A histidine, the second of an adjacent pair, lay near the middle of a largely helical site on the target, the bacterial transcriptional regulator MntR. Facing it was a minibinder of 74 residues. All structures and binding outcomes described here were computed rather than measured.

The target sequence was: MKKAPRPVRKPVRPSALQAESLQQTRREHASETAEDYVEAIADLTATSGEARVVDLARRLGVTHVTVNRTLARLHREGYVRVQPYRAIFLTDTGRKLAEECHHRHGIVVAFLCSLGIPEKSAEIDAEGIEHHVSPATLAAFARHLNR

The starting binder was: SEEEEEEEEDRRYFNRVKRQHEFTARLIRSAIRRIGDPTSPEEREEKEALERLLAREAAHWERFVAAAERAAAQ

Co-folded model of the target and the binder:
Amino acid sequence: MKKAPRPVRKPVRPSALQAESLQQTRREHASETAEDYVEAIADLTATSGEARVVDLARRLGVTHVTVNRTLARLHREGYVRVQPYRAIFLTDTGRKLAEECHHRHGIVVAFLCSLGIPEKSAEIDAEGIEHHVSPATLAAFARHLNR
Amino acid sequence: SEEEEEEEEDRRYFNRVKRQHEFTARLIRSAIRRIGDPTSPEEREEKEALERLLAREAAHWERFVAAAERAAAQ
């Protein structure tokens, strides 16, 4: 592993670097949002037979306006279909993303549990970090579990 | 044909998810096996959490298979 070179730059944040960093963060947040929504839609469909805007707003802790805006984006990106009376369904692409998220989530939670973290905390922490777990990191978690 | 290509893609996808399930289940079982007979309340809680996680993974797989069977029946 390579450590950062010494010395580091002065701590003042140049405006151009801050703008680029914020743009990258927005793209990562948009991807995380898509993953959270497809997982929630898949879960609601499996447990209740259908996913509705009111259920998503409650589950994700956001307003109906935010849910509808996000669903419009996910529809354009090919993850969901919107039906009359606010029924929401995953497309094949959305279902595949939800399944990939389930797979990653299971490994991350198992890893956290194997470190002695209580189950409820492991679930919460997994949801907070899993979207940023790279394939290399996930492989390292798997190796730890299989030691 | 387009229909045959879709069926082949569905089969490849099903097999990929099956491998993912088997891989995750193996990892969880390995972690459970490493604990063995717990020697403390903390280890017992860890083992039970992993056992619940394994059961949840099995249930998820069963639902995935059932959904795939329903799609194939139509």

The first design carried T24→R in binder helix 1, where threonine had hydrogen-bonded to that histidine, target H103. Its predicted affinity rose above that of the starting binder. Arginine kept the bond and also lay against target H103 and G106, while binder D10 gained a salt bridge to target R95. The longer side chain probably covered this surface better, and it was carried forward.

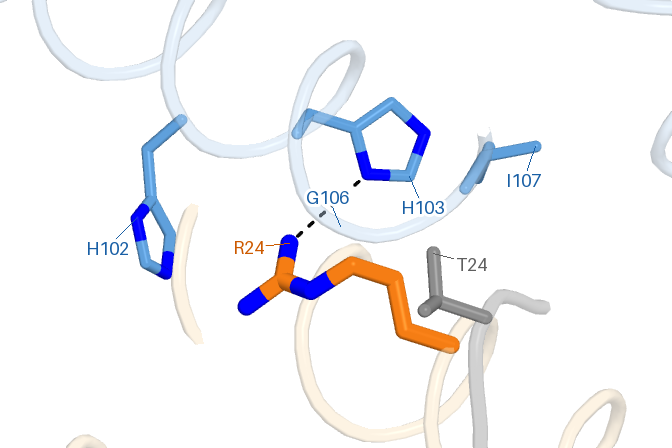
T24→R beside target H103 and G106, with the old side chain gray, the new one orange and target residues blue. Only one of the repeated predictions is pictured each time, with dashes for its possible hydrogen bonds; a bond that most other predictions lack is treated as absent in the text.

Y13→E replaced a helix 1 tyrosine that rested on target R95 and E99. Computed affinity turned out far lower, and no reliable bound arrangement emerged. Losing the ring and bringing a negative charge near target E99 may both have contributed.

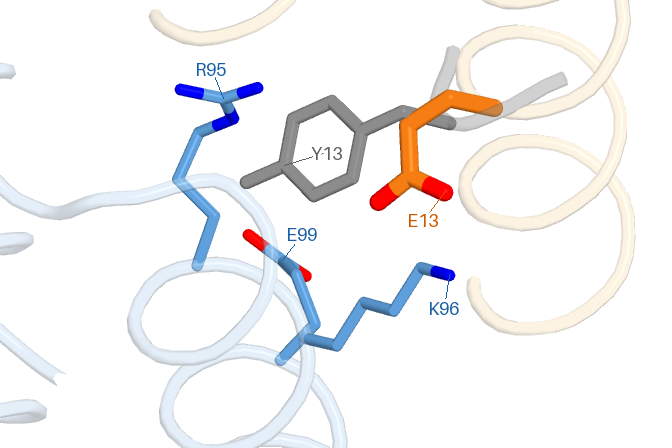
Y13→E with target R95, K96 and E99.

The next design combined D10→A, V17→L, F23→L and L53→F. Binder D10 had paired with target R95, V17 had grazed target E99, F23 had covered target H103, I107 and A142, and L53, in helix 2, had met target V109, A110, C113 and E119. Against the best design so far, it lost heavily on predicted affinity. It could not be placed with confidence, so the lost salt bridge and the reshaped hydrophobic side chains all remained possible causes.

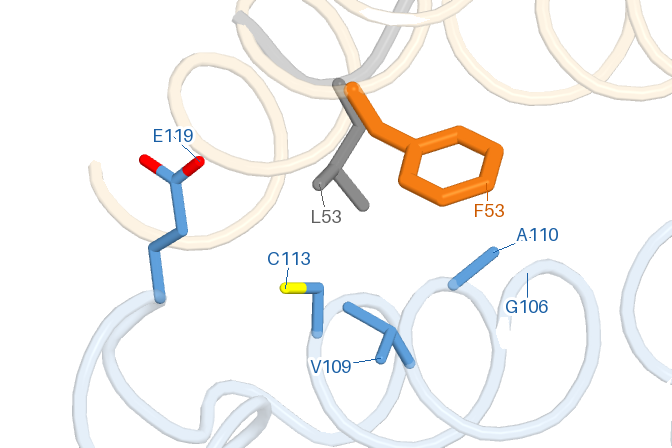
L53→F laid onto the earlier pose, near target V109, A110 and C113.

E9→Q, R16→N, L27→F and R52→Y came together. Binder E9 had sat near the similarly charged target D92, R16 against target E99, and L27 against target A142, L145 and N146, while R52 formed a salt bridge with target E119. The prediction showed a steep drop in affinity and gave no dependable complex. Removing the charge pair or crowding the leucine's site could have been responsible.

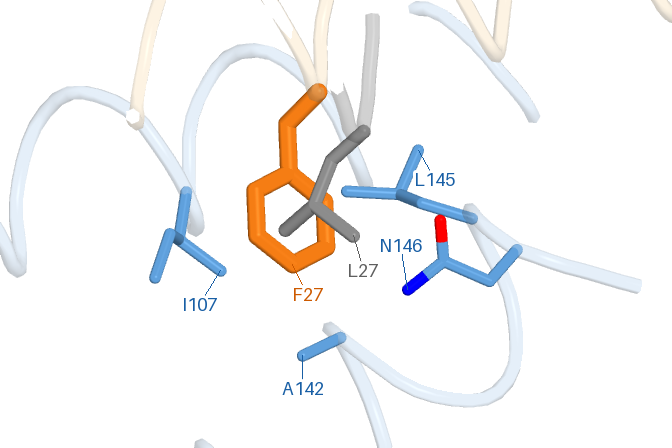
L27→F among target I107, A142, L145 and N146.

H60→R changed a helix 2 histidine that touched and hydrogen-bonded to target H102. With it in place, modelled binding stayed about level. Arginine preserved those contacts and added a salt bridge to target E99, whose benefit may have been offset by the cost of taking charges out of water. The mutation was not adopted.

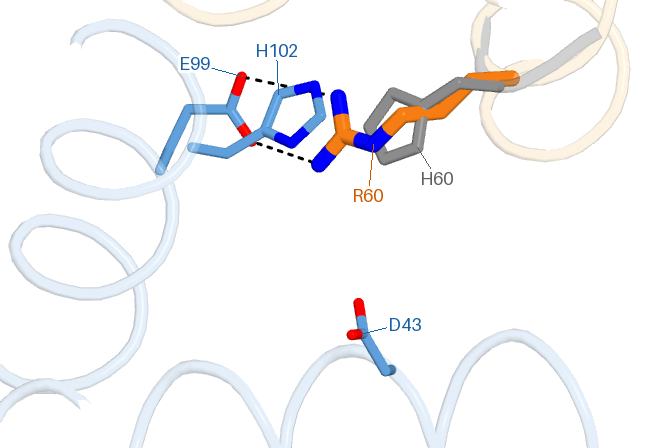
H60→R with target D43, E99 and H102.

Another design joined L27→K, L50→H, L53→W and R56→H. The binder's L27 and L53 had occupied the patches around target L145 and V109 respectively, L50 had brushed target A110, C113 and S114, and R56 had formed salt bridges with target E119 and E123. Predicted recognition of the target was far poorer, with no trustworthy placement. Charged or bulky groups plausibly fitted the leucine sites badly, although no mutation was isolated.

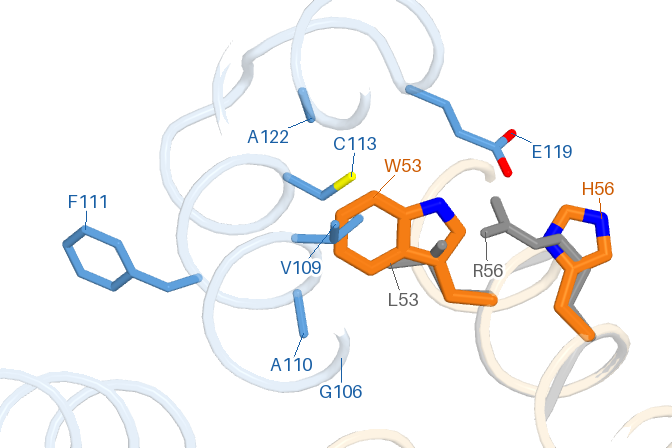
L53→W and R56→H laid onto the earlier pose, near target V109, A110, C113 and E119.

R24→L replaced the binder arginine that bonded to target H103 and lay over target G106. The variant's expected affinity sank below that of the best design so far. Leucine touched target G106 and I107, but the hydrogen bond disappeared, as did the bridge between binder D10 and target R95. Taken with the threonine result, this suggested that the position needed both reach and a polar tip.

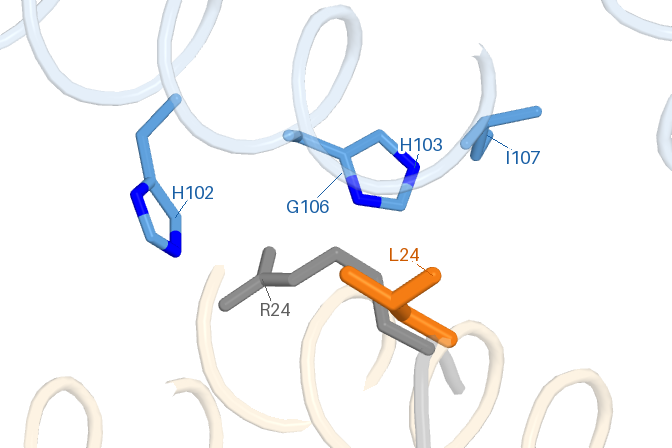
R24→L beside target H103, G106 and I107.

D10→E lengthened the acidic helix 1 side chain paired with target R95. Computed affinity was essentially unchanged, and aspartate was retained. Glutamate kept the salt bridge while approaching the negative target D92, so the extra length apparently offered no net gain.

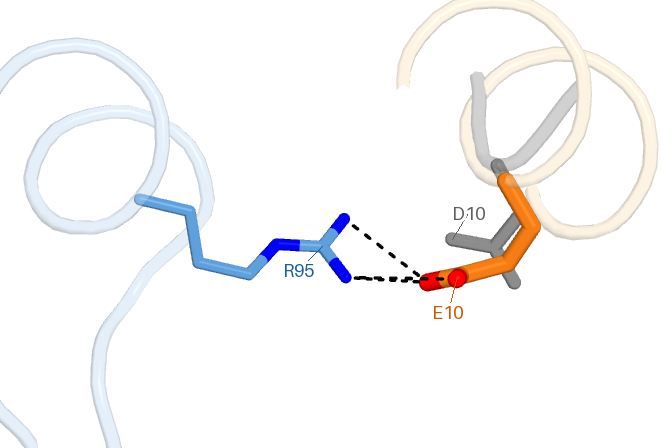
D10→E with target R95.

F23→Y added a hydroxyl to the helix 1 ring lying on target H103, I107 and A142. The variant roughly tied with the best design so far on predicted affinity and was set aside. Of those partners, tyrosine kept only H103, and the contacts did not explain why this cost so little.

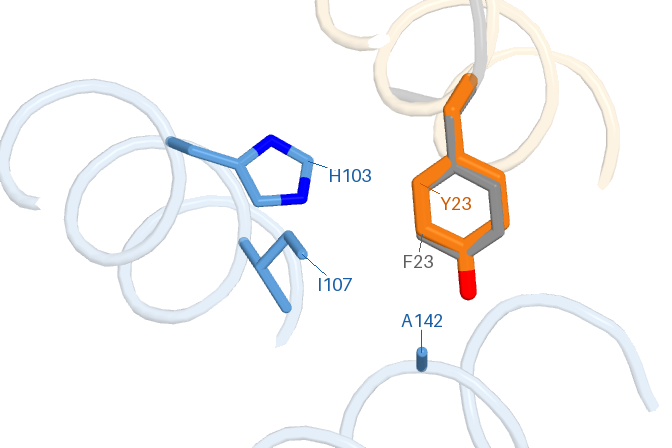
F23→Y with target H103, I107 and A142.

V17→Y, Q20→N, L27→W and R56→H altered binder residues that had, respectively, skimmed target E99, leaned on target H103, filled the patch around target L145, and paired with target E119 and E123. The calculation pointed to a large fall in affinity. Binder Y17, N20 and H56 hydrogen-bonded to target H102, E99 and E119 in turn, and W27 reached target I107. However, the salt bridges of binder R56 were gone, F23 left target I107 and A142, and S30 lost its bond to the backbone of target L145. The bulky tryptophan may have displaced its neighbours, though its share of the loss was unknown.

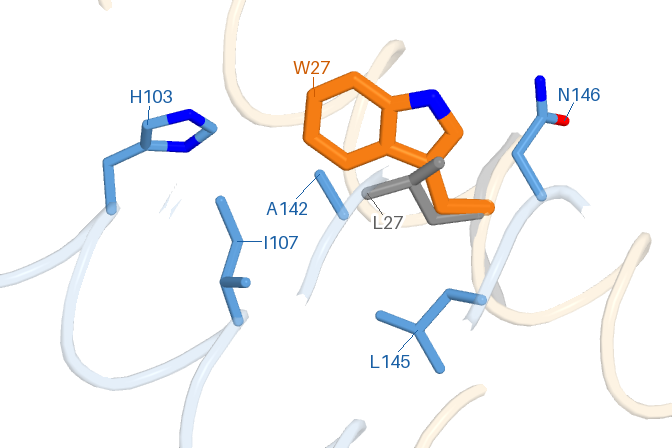
L27→W among target I107, A142, L145 and N146.

E9→L, Y13→F, V17→I and R52→Y were then combined. The original helix 1 residues had faced target D92, R95 and E99, and binder R52 had bridged to target E119. With these mutations, predicted binding fell sharply, and the binder found no convincing position. Stripping polar groups from a face opposite charged target residues was a possible cause.

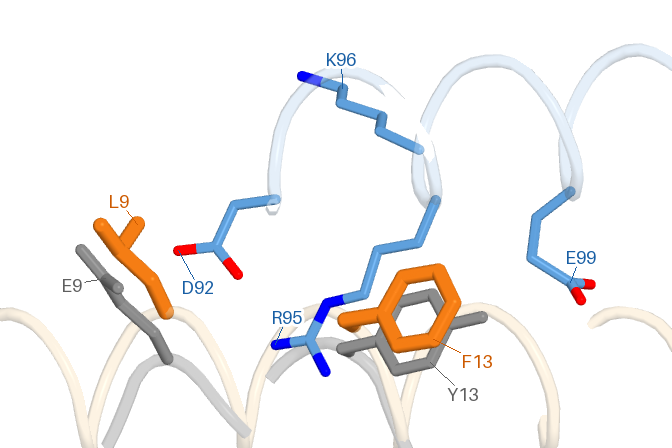
Y13→F and E9→L laid onto the earlier pose, near target D92, R95 and E99.

S30→E replaced a helix 1 serine that hydrogen-bonded to target N146 and the backbone of target L145. Modelled recognition of the target was poorer. Glutamate merely rested against target N146, probably because it was too long and, unlike serine, could not donate a hydrogen bond.

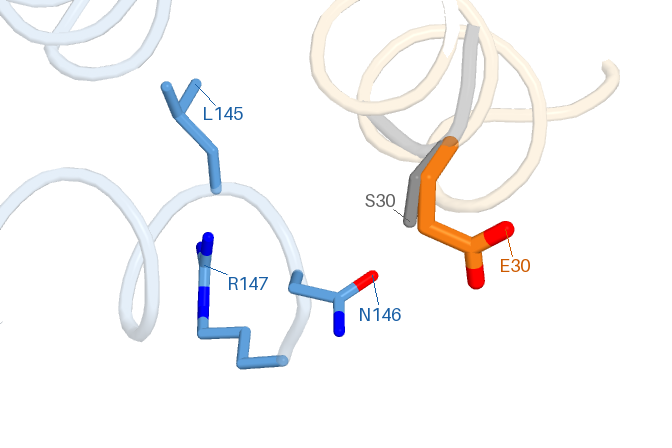
S30→E with target L145, N146 and R147.

The following design carried E9→Q, Q20→E, I28→R and L53→W. Binder E9 had been near target D92, Q20 on target H103, I28 just within reach of target A110, and L53 on the patch around target V109. Its predicted affinity sank far below that of the best design so far, without a credible complex. New charges or an oversized ring might have disturbed the fit, but their effects could not be separated.

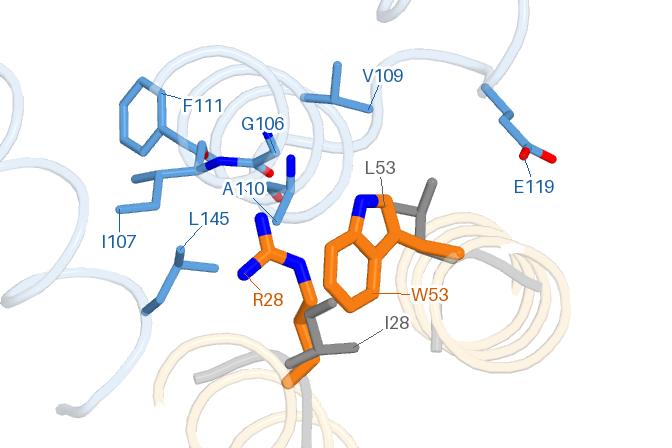
L53→W and I28→R laid onto the earlier pose, near target I107, V109 and A110.

E6→Q, Q20→N, H60→R and W61→A were introduced together. Binder Q20 had touched target H103 and H60 had bonded to target H102, whereas binder E6 in helix 1 and W61 in helix 2 had no persistent partner. Computed affinity turned out higher, and all four mutations were carried forward. Target E99 now received a hydrogen bond from binder N20 and salt bridges from binder R60 and R24. Binder Q6 grazed target R95, A61 remained without a steady contact, and F64 settled on target A46. The network around target E99 was a plausible explanation, but credit belonged to the combination, since H60→R alone had been neutral and Q20→N had also appeared in a much poorer design.

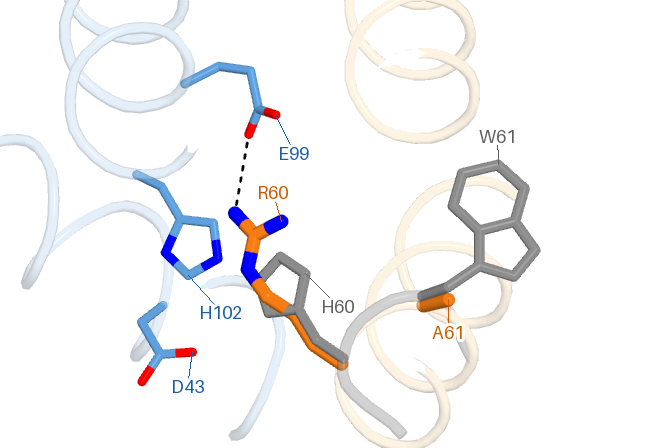
H60→R and W61→A with target D43, E99 and H102.

On this background came E9→A, R34→H, F64→D and R70→A. Binder E9 and R34 had touched target residues of their own charge, D92 and R147. In helix 2, F64 had rested on target A46, and R70 had hydrogen-bonded to the backbone of target T45 and A46. Against the best design so far, the variant lost on predicted affinity. Binder H34 hydrogen-bonded to target R147, but D64 and A70 made no steady contact, and the salt bridges to target E99 vanished. These losses probably outweighed any relief of repulsion.

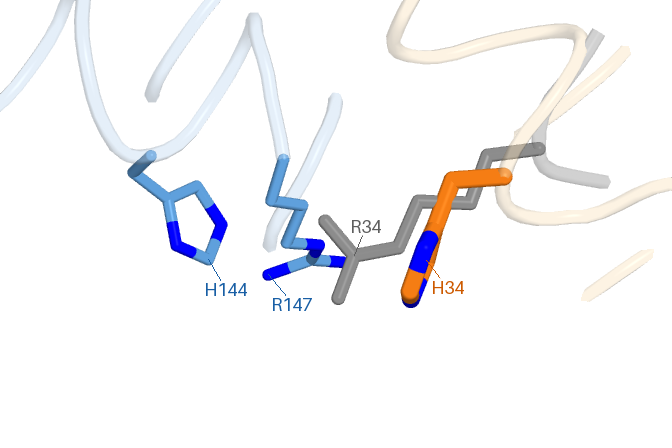
R34→H with target H144 and R147.

Y13→M, F23→R, L53→Y and R56→K changed binder residues that had lain, respectively, on target R95, around target I107, around target V109, and in salt bridges with target E119 and E123. The prediction indicated much weaker binding and yielded no reliable arrangement. Putting charged or polar groups on hydrophobic patches was a plausible cause, though no single mutation could be blamed.

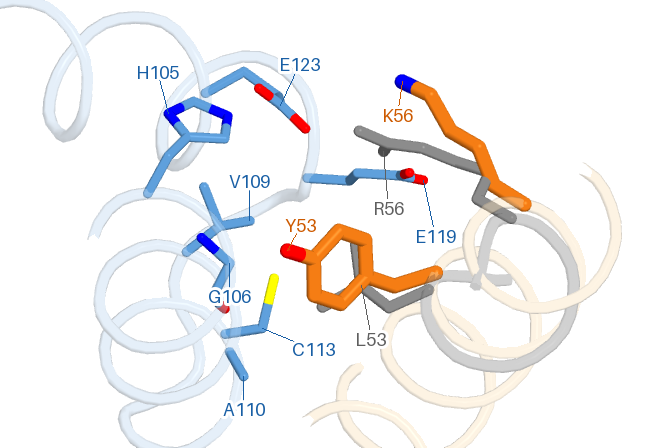
L53→Y and R56→K laid onto the earlier pose, near target V109, C113, E119 and E123.

The best design overall carried E6→Q, Q20→N, T24→R, H60→R and W61→A. It was predicted to bind far better than the starting binder, through a confidently modelled interface.

Its sequence was: SEEEEQEEEDRRYFNRVKRNHEFRARLIRSAIRRIGDPTSPEEREEKEALERLLAREAARAERFVAAAERAAAQ

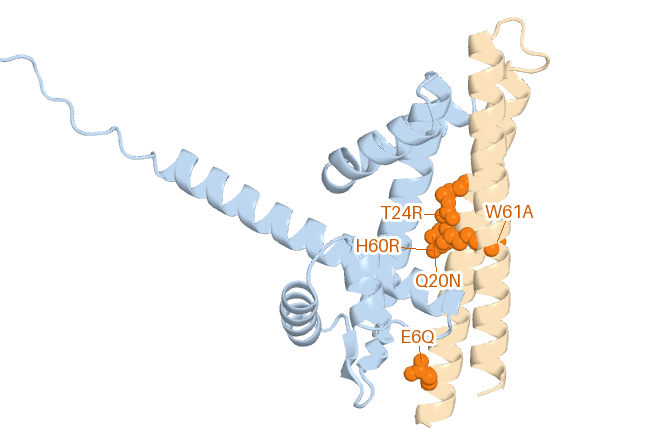
The final complex, with the target pale blue, the binder pale orange and side chains that differ from the start as orange spheres.

Overall, the predictions favored a long, hydrogen-bonding arginine at binder position 24 against target H103, accompanied by binder N20 and R60 around target E99 and H102. They also favored a small hydrogen-bond donor at binder position 30, and accepted either acid at 10 and either phenylalanine or tyrosine at 23. The preferred binder kept Y13 against target R95, leucines at 27 and 53 on the hydrophobic patches, arginines at 52 and 56 opposite the acidic patch of target E119 and E123, and F64 and R70 near target A46. Single mutations argued against glutamate at binder positions 13 or 30 and leucine at 24. Every design that replaced binder L27, L53, R52 or R56 was predicted to bind far worse, which counselled against bulkier replacements for those leucines or removal of those arginines, although that evidence came only from combined mutations.